# Shaping a minibinder against a type 1 glutamine amidotransferase

The target was a bacterial type 1 glutamine amidotransferase, or possibly one domain of it. Its binding site combined short strands and loops with a neighbouring helical surface.

Target sequence: MTHQENEQPLEGKRAAVAIGPLFEDIEALYPLYRLREAGAEVQVIGSEAGTSLTGKKGDELETEAAASDLSAGDLDLLVIAGGFGPDKLRRDEGLLGLVRELDEQGKPIAFICHGGWVPASADIVAGRRVTGNPSIADDMRNAGAQWEDAEVVVDGNLVSSRKPDDLPAFLHATIDVVAHAPAAA

Starting binder, 69 residues: GYDKAVKALREFADSGGDPEYREKFADVLQEYLKDKGHNLSLEQIRKIIEIIAENLSEIDFIIRQFRDW

Folding the sequences together gives this model.
């Protein structure tokens, strides 16, 4: 592994990609495979384990665990895909609890498109810099967030982006934040 | 396109989920997504509509999704 020593920057890391019904297909699939390429163990989660969910463009993904089955100690990263799914995910108390625990421990939480509704409902965005789908800007501002219209916003452990075209920048920033997070600090 | 898909959705919702309106919506939605480059079978479309039908209280958000579908 000569010139490729850093192609596995997330080796030993555990990530979850959270989806709900009618998720934005590429906003789940791209993080899933890109994080695996970076060396992470990645699982798909939702509100119920073992459920096949259908994306807006017909792709199907099976959830491996319910969010309520996990604790922050099980993960190094949570990614929240957009689409219609976040409207259901933001009502999942198990997921909101997981989000709050991860944030309390300073662990990376990455969200894209409408995915920002989840950390907003978890009440962790006040005073934090975020972006997302323009349709949630007022919601995020009303939750106390500092809204920016940018391809990617990184604020500590929070990484956010707006839409599918932002996915390369979104994952680049996410991997960087996870790889450079202080160990047990 | 978009206007036709939204009209079919609203008619399906107003019908209370009537099977005839569901199939009309399925045909319209399949054509709309095909025009956007997504070739889904009617089986896949009906599965999407089943999910939509379970979430009609959020119809305005579902309609917004159509623009970027």
């Amino acid at each position: 592994m000569t010139h490729q020593e850093n192609e596995q920057p997330l080796e030993g890391k555990r990530a979850a990609v959270a989806i709900g019904p009618l998720f934005e297909d590429i906003e789940a699939l791209y993080p899933l495979y890109r994080l695996r390429e970076a060396g992470a163990e990645v699982q798909v989660i939702g509100s119920e384990a073992g459920t096949s969910l259908t994306g807006k463009k017909g792709d199907e993904l099976e959830t491996e665990a319910a969010a309520s089955d996990l604790s922050a100690g099980d993960l190094d990263l949570l990614v929240i895909a957009g689409g219609f799914g976040p409207d259901k995910l933001r009502r999942d108390e198990g997921l909101l609890g997981l989000v709050r625990e991860l944030d309390e421990q300073g662990k990376p939480i990455a969200f894209i498109c409408h995915g920002g509704w989840v950390p907003a409902s978890a009440d962790i965005v006040a005073g934090r810099r975020v972006t997302g789908n323009p349709s949630i800007a007022d919601d995020m501002r009303n939750a106390g967030a500092q809204w920016e219209d940018a391809e990617v916003v990184v604020d500590g452990n929070l990484v956010s982006s707006r839409k599918p075209d932002d996915l390369p920048a979104f994952l680049h920033a996410t991997i960087d934040v996870v790889a450079h997070a202080p160990a047990a600090a | 396109g978009y206007d036709k898909a939204v009209k079919a959705l609203r008619e399906f919702a107003d019908s209370g989920g009537d099977p005839e309106y569901r199939e009309k919506f399925a045909d319209v939605l399949q054509e709309y997504l095909k025009d956007k480059g997504h070739n889904l079978s009617l089986e896949q479309i009906r599965k999407i509509i089943e999910i939509i039908a379970e979430n009609l209280s959020e119809i305005d958000f579902i309609i917004r999704q159509f623009r970027d579908w």

On one side of the site, the binder's helix 3 and loops met target Leu22, Lys56, Lys57 and Glu60. On the other, helix 4 and the loop before it faced target Phe84, His114 and Trp117, an aromatic patch bordered by Asp87, Lys88 and Arg91.

All structures and outcomes here were computed rather than measured, and real binding may differ.

## The lysine loop and the aromatic patch

Round 1 introduced L40F and D68E into the starting design, for a predicted loss. Binder Phe40 kept leucine's contact with target Lys57 and added Gly58, while position 68 remained peripheral. Elsewhere, a hydrogen bond to target Lys88 and a salt bridge to Arg91 disappeared, perhaps outweighing the added packing.

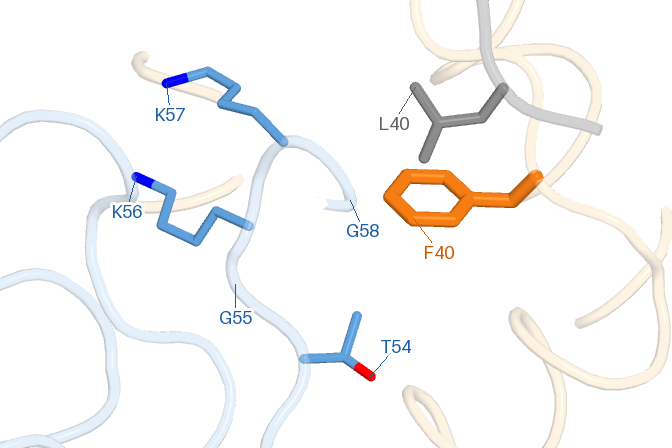
L40F beside target Lys57 and Gly58, with the old side chain gray, the new one orange and target residues blue. These views use one predicted model apiece and draw its polar contacts as dashes; the text counts only contacts that most of the models share.

In round 2, L33Q, I62V and W69E were predicted to be strongly deleterious. The variant could not be placed reliably on the target. Binder Ile62 had rested on target Phe84, and Trp69 had packed against target Lys56 and hydrogen-bonded to its backbone. Removing the indole plausibly cost an anchor, although the other mutations may have contributed.

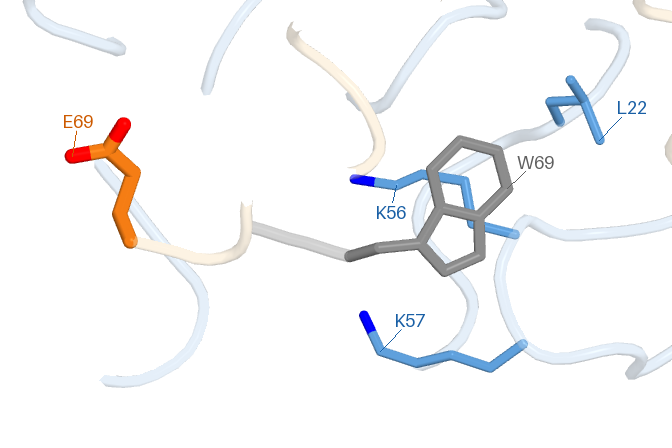
W69E, overlaid on the earlier design's pose, near target Leu22, Lys56 and Lys57.

Round 3 paired E58I with F61Y and gave a large predicted loss. Binder Glu58 had packed on target Phe84 and formed a salt bridge with Arg91, whereas isoleucine only grazed Asp87. Binder Tyr61 gained a hydrogen bond to target His114 but gave up phenylalanine's contact with Asp87. The new bond apparently could not repay these losses.

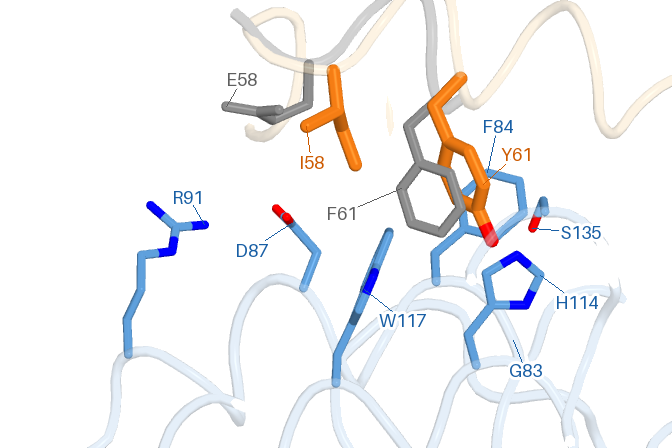
F61Y and E58I among target Phe84, Asp87, Arg91, His114 and Trp117.

L40Y and Q65D, in round 4, were predicted to destabilize the complex greatly, and no dependable pose emerged. Binder Leu40 had touched target Lys57, while Gln65 had hydrogen-bonded to target Lys56. Aspartate might seem a natural partner for lysine, but it is shorter than glutamine, and its charge is costly to remove from water.

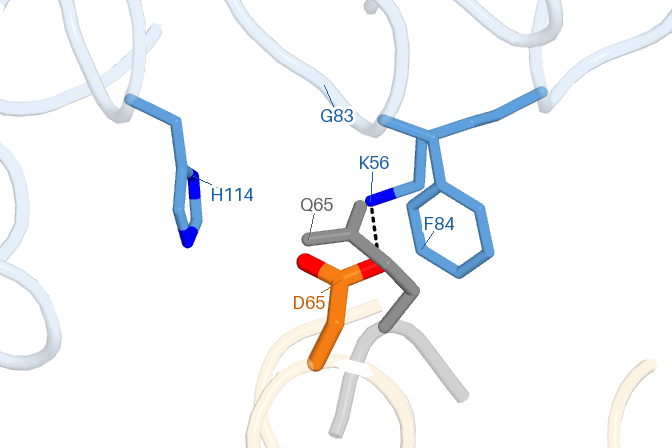
Q65D near target Lys56, Gly83, Phe84 and His114.

Round 5 combined L33D, E58W and Q65E, with a large predicted loss. The binding mode was too uncertain to reveal a cause. Possible burdens included a charge replacing leucine in binder helix 2, a bulky ring replacing the partner of target Arg91, and another acid at binder position 65.

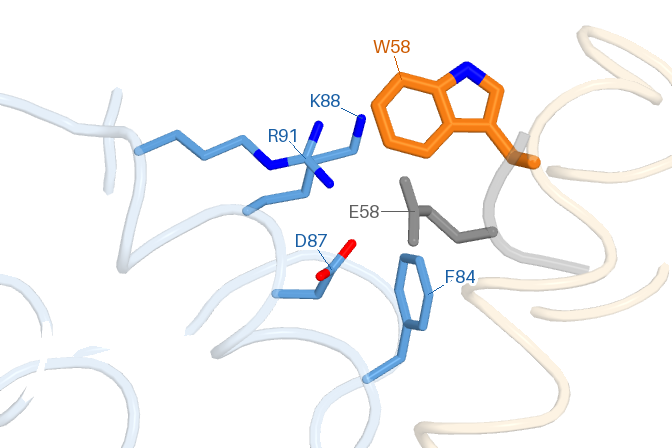
E58W, superimposed on the earlier design's pose, beside target Phe84, Asp87, Lys88 and Arg91.

In round 6, E58S and F61L were predicted to be beneficial, and the variant replaced the starting design as the running best. Binder Ser58 surrendered the salt bridge to target Arg91 but hydrogen-bonded to Asp87, where glutamate had brought like charges together. Binder Leu61 retained target Asp87 and Trp117 while releasing Phe84 and His114. Relief of repulsion or an easier fit could explain the gain, but the two were not separated.

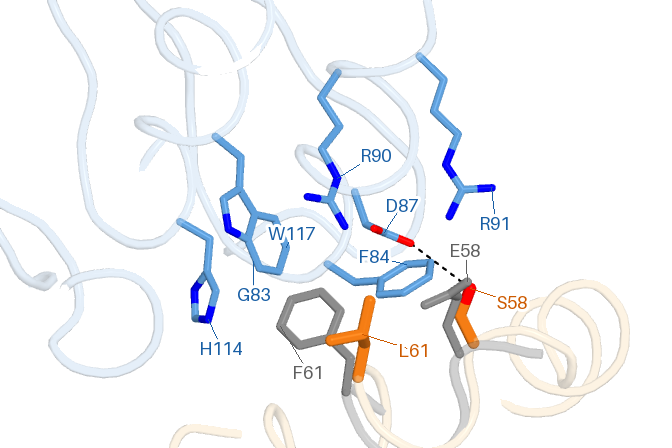
F61L and E58S facing target Phe84, Asp87, Arg91 and Trp117.

Round 7 added L40F and L61N to that design and was predicted to be highly deleterious. Binder Phe40 touched target Lys57 as leucine had. Binder Asn61 kept target Trp117 but lost Asp87, and new hydrogen bonds to the target backbone elsewhere did not compensate. A polar amide probably suited this aromatic surface less well than leucine, though L40F may have shared the cost.

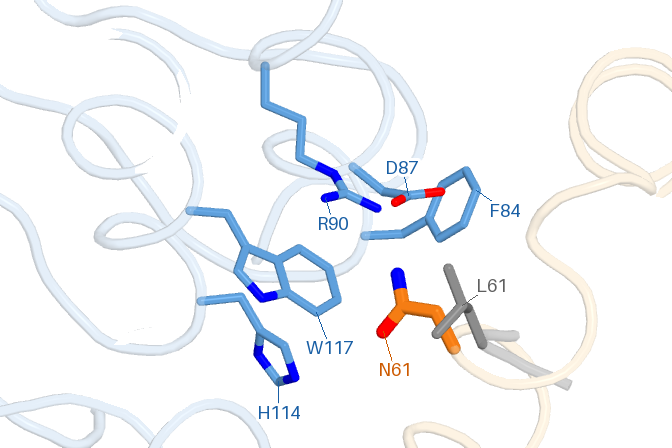
L61N beside target Phe84, Asp87, His114 and Trp117.

## Helices 3 and 4 and their connecting loop

Round 8 brought Q44R, I51V and Q65M, a predicted gain that became the running best. Binder Gln44 had scarcely reached the target, whereas Arg44 formed a salt bridge with target Asp59 and a hydrogen bond to the Lys57 backbone. Binder Val51 preserved contacts with target Leu22 and Thr54. Binder Met65 gave up glutamine's hydrogen bonds and lay against target Gly83, Phe84 and His114. Both charge pairing and flexible nonpolar packing may have helped.

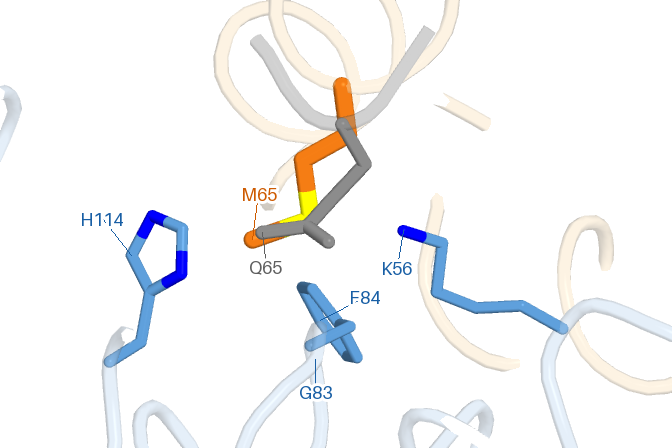
Q65M among target Lys56, Gly83, Phe84 and His114.

I49V and I62L, in round 9, were predicted to be neutral and were not kept. Binder position 49 made no lasting target contact with either side chain, and Leu62 covered target Phe84 as isoleucine had. These conservative exchanges apparently left the interface much the same.

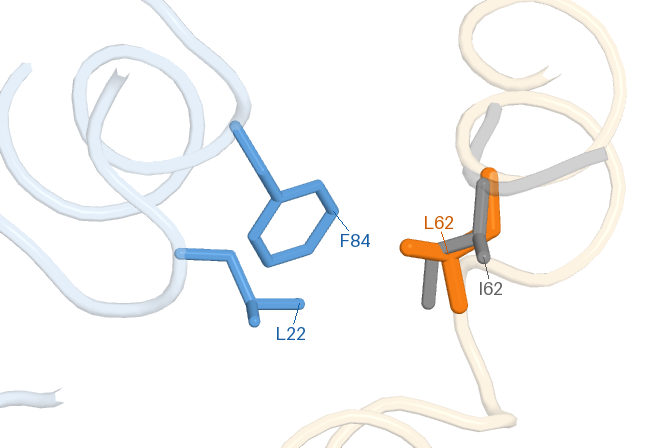
I62L next to target Leu22 and Phe84.

Round 10 tried S57D, I59L and R64Y, with essentially no predicted change, so the running best stood. Where serine had only brushed target Lys88, binder Asp57 formed salt bridges with target Lys88 and Arg91. Binder Tyr64 reached target Ser135, and position 59 stayed out of the interface. The contacts did not explain why these additions brought no gain.

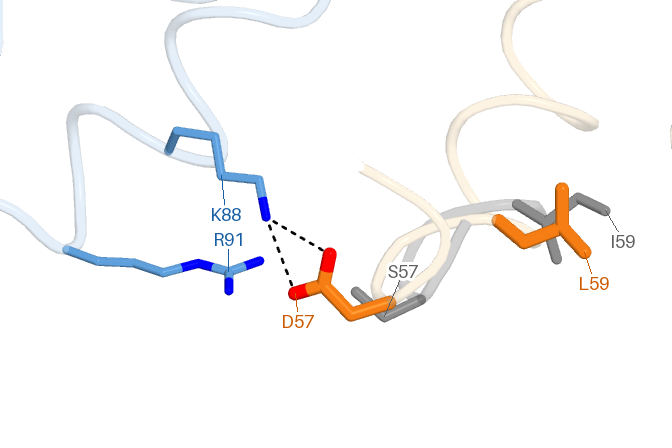
S57D and I59L with target Lys88 and Arg91.

In round 11, V51A and S57D were predicted to stabilize the complex, and both were carried forward. Binder Asp57 again paired with target Lys88 and Arg91. The smaller Ala51 still touched target Leu22 and Thr54, while binder Ile52 gained target Leu22, and binder Asn55 gained target Pro21 but lost its hydrogen bond to Lys88. Alanine may have let helix 3 settle closer, although neither mutation was tested alone.

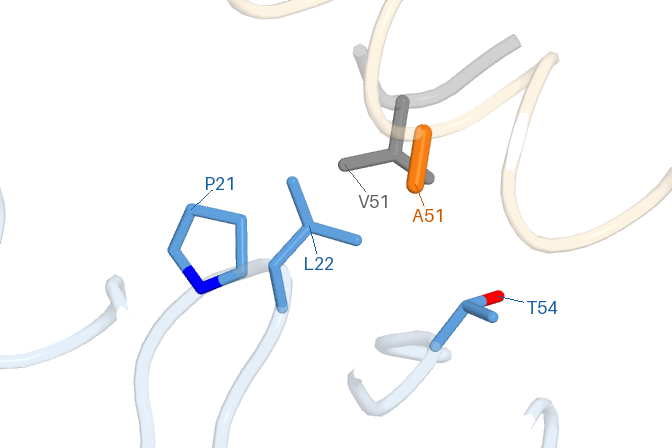
V51A against target Pro21, Leu22 and Thr54.

## The surfaces around Phe84 and Leu22 of the target

S58N and M65W produced a large predicted loss in round 12. Binder Trp65 kept methionine's partners and added target Trp117, but binder positions 55, 58 and 61 all lost their packing on target Phe84. The rigid indole may have wedged its neighbours away, or Asn58 may have shifted the loop.

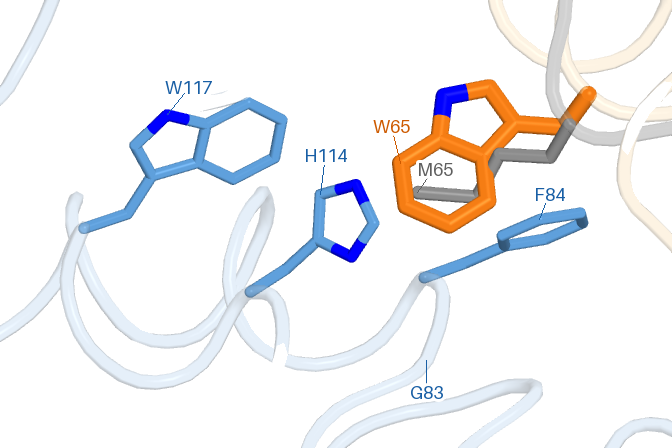
M65W among target Gly83, Phe84, His114 and Trp117.

Round 13 combined D57G, L61Y and W69V, which were predicted to destabilize the complex severely. Binder Gly57 abandoned the salt bridges, and Val69 retained packing on target Lys56 but lost Leu22 and the backbone hydrogen bonds. Binder Tyr61 added hydrogen bonds to target Gly83 and His114. As in round 3, tyrosine's extra bonding did not rescue the variant.

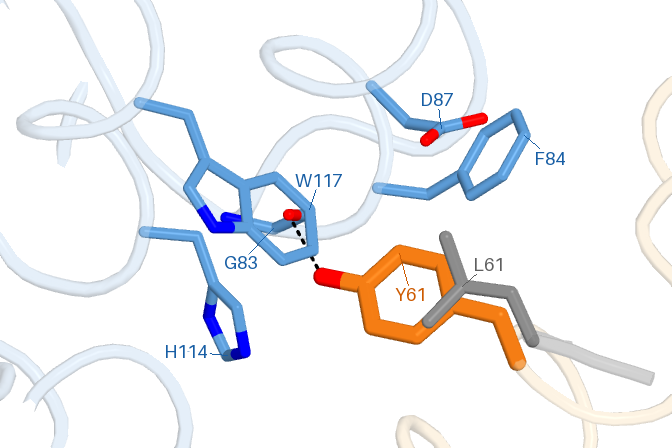
L61Y beside target Gly83, Phe84, Asp87, His114 and Trp117.

In round 14, I48K and A51M were predicted to be strongly deleterious, leaving no trustworthy arrangement of the partners. Binder Ile48 had lain along target Lys56, Lys57 and Gly58, so a lysine there probably met repulsion. Methionine at binder position 51 may also have crowded target Leu22 and Thr54, where shorter side chains had fitted.

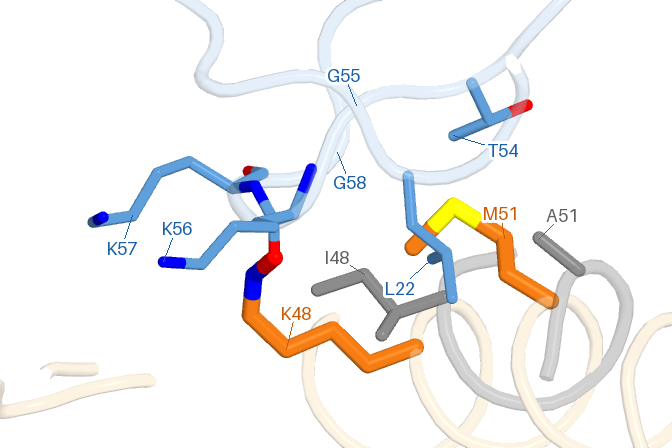
I48K and A51M near target Leu22, Thr54, Lys56, Lys57 and Gly58.

Round 15 restored two starting residues through S58E and M65Q, for a predicted loss. Binder Glu58 formed salt bridges with target Lys88 and Arg91, and Gln65 hydrogen-bonded to target Lys56, Gly83 and His114. However, binder Asp57 lost target Lys88, and binder Lys47 lost target Glu60. The adjacent acids may have competed for partners, and glutamine's bonds may not have repaid the cost of shedding water.

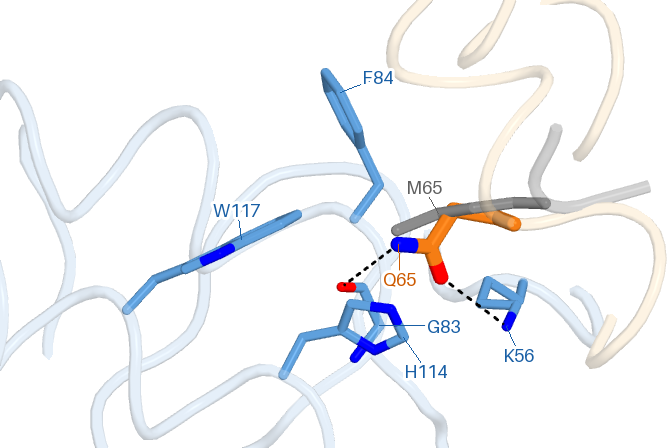
M65Q with target Lys56, Gly83, Phe84 and His114.

## The interface as a whole

The overall best design came from round 11. It carried Q44R, I51A, S57D, E58S, F61L and Q65M, together a large predicted gain over the start, and its interface was modelled with confidence.

Final binder: GYDKAVKALREFADSGGDPEYREKFADVLQEYLKDKGHNLSLERIRKIIEAIAENLDSIDLIIRMFRDW

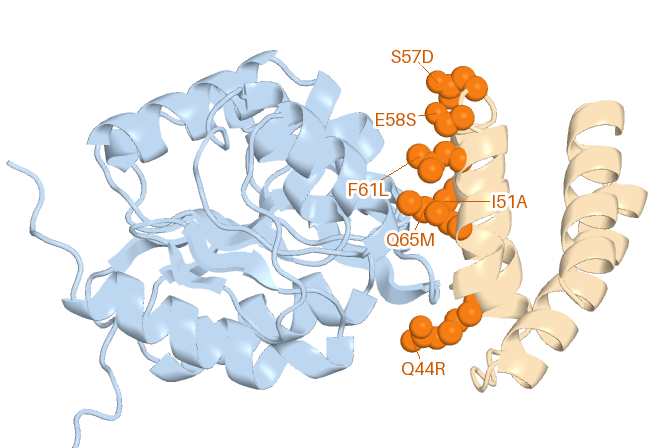
The final complex, with the target pale blue, the binder pale orange and side chains that differ from the start as orange spheres.

The predictions favored medium-sized nonpolar side chains on the target's aromatic patch, supplied by binder Leu61, Ile62 and Met65. Along target Leu22 and the lysine loop, they favored retaining binder Leu40, Ile48 and Trp69, with a small residue at 51. Complementary charges lined the rim: binder Arg44 and Lys47 met target Asp59 and Glu60, and binder Asp57 met target Lys88 and Arg91, with a small, neutral serine at binder position 58.

Because mutations always came in groups, the warnings for individual binder positions remained inferences. The predictions favored avoiding aromatic rings at 40, positive charge at 48, larger residues at 58, tyrosine or asparagine at 61, acids or tryptophan at 65, and removal of Trp69. Across the site, they preferred well-fitted nonpolar packing with matched charges at the edge to extra hydrogen bonds gained at the expense of existing contacts.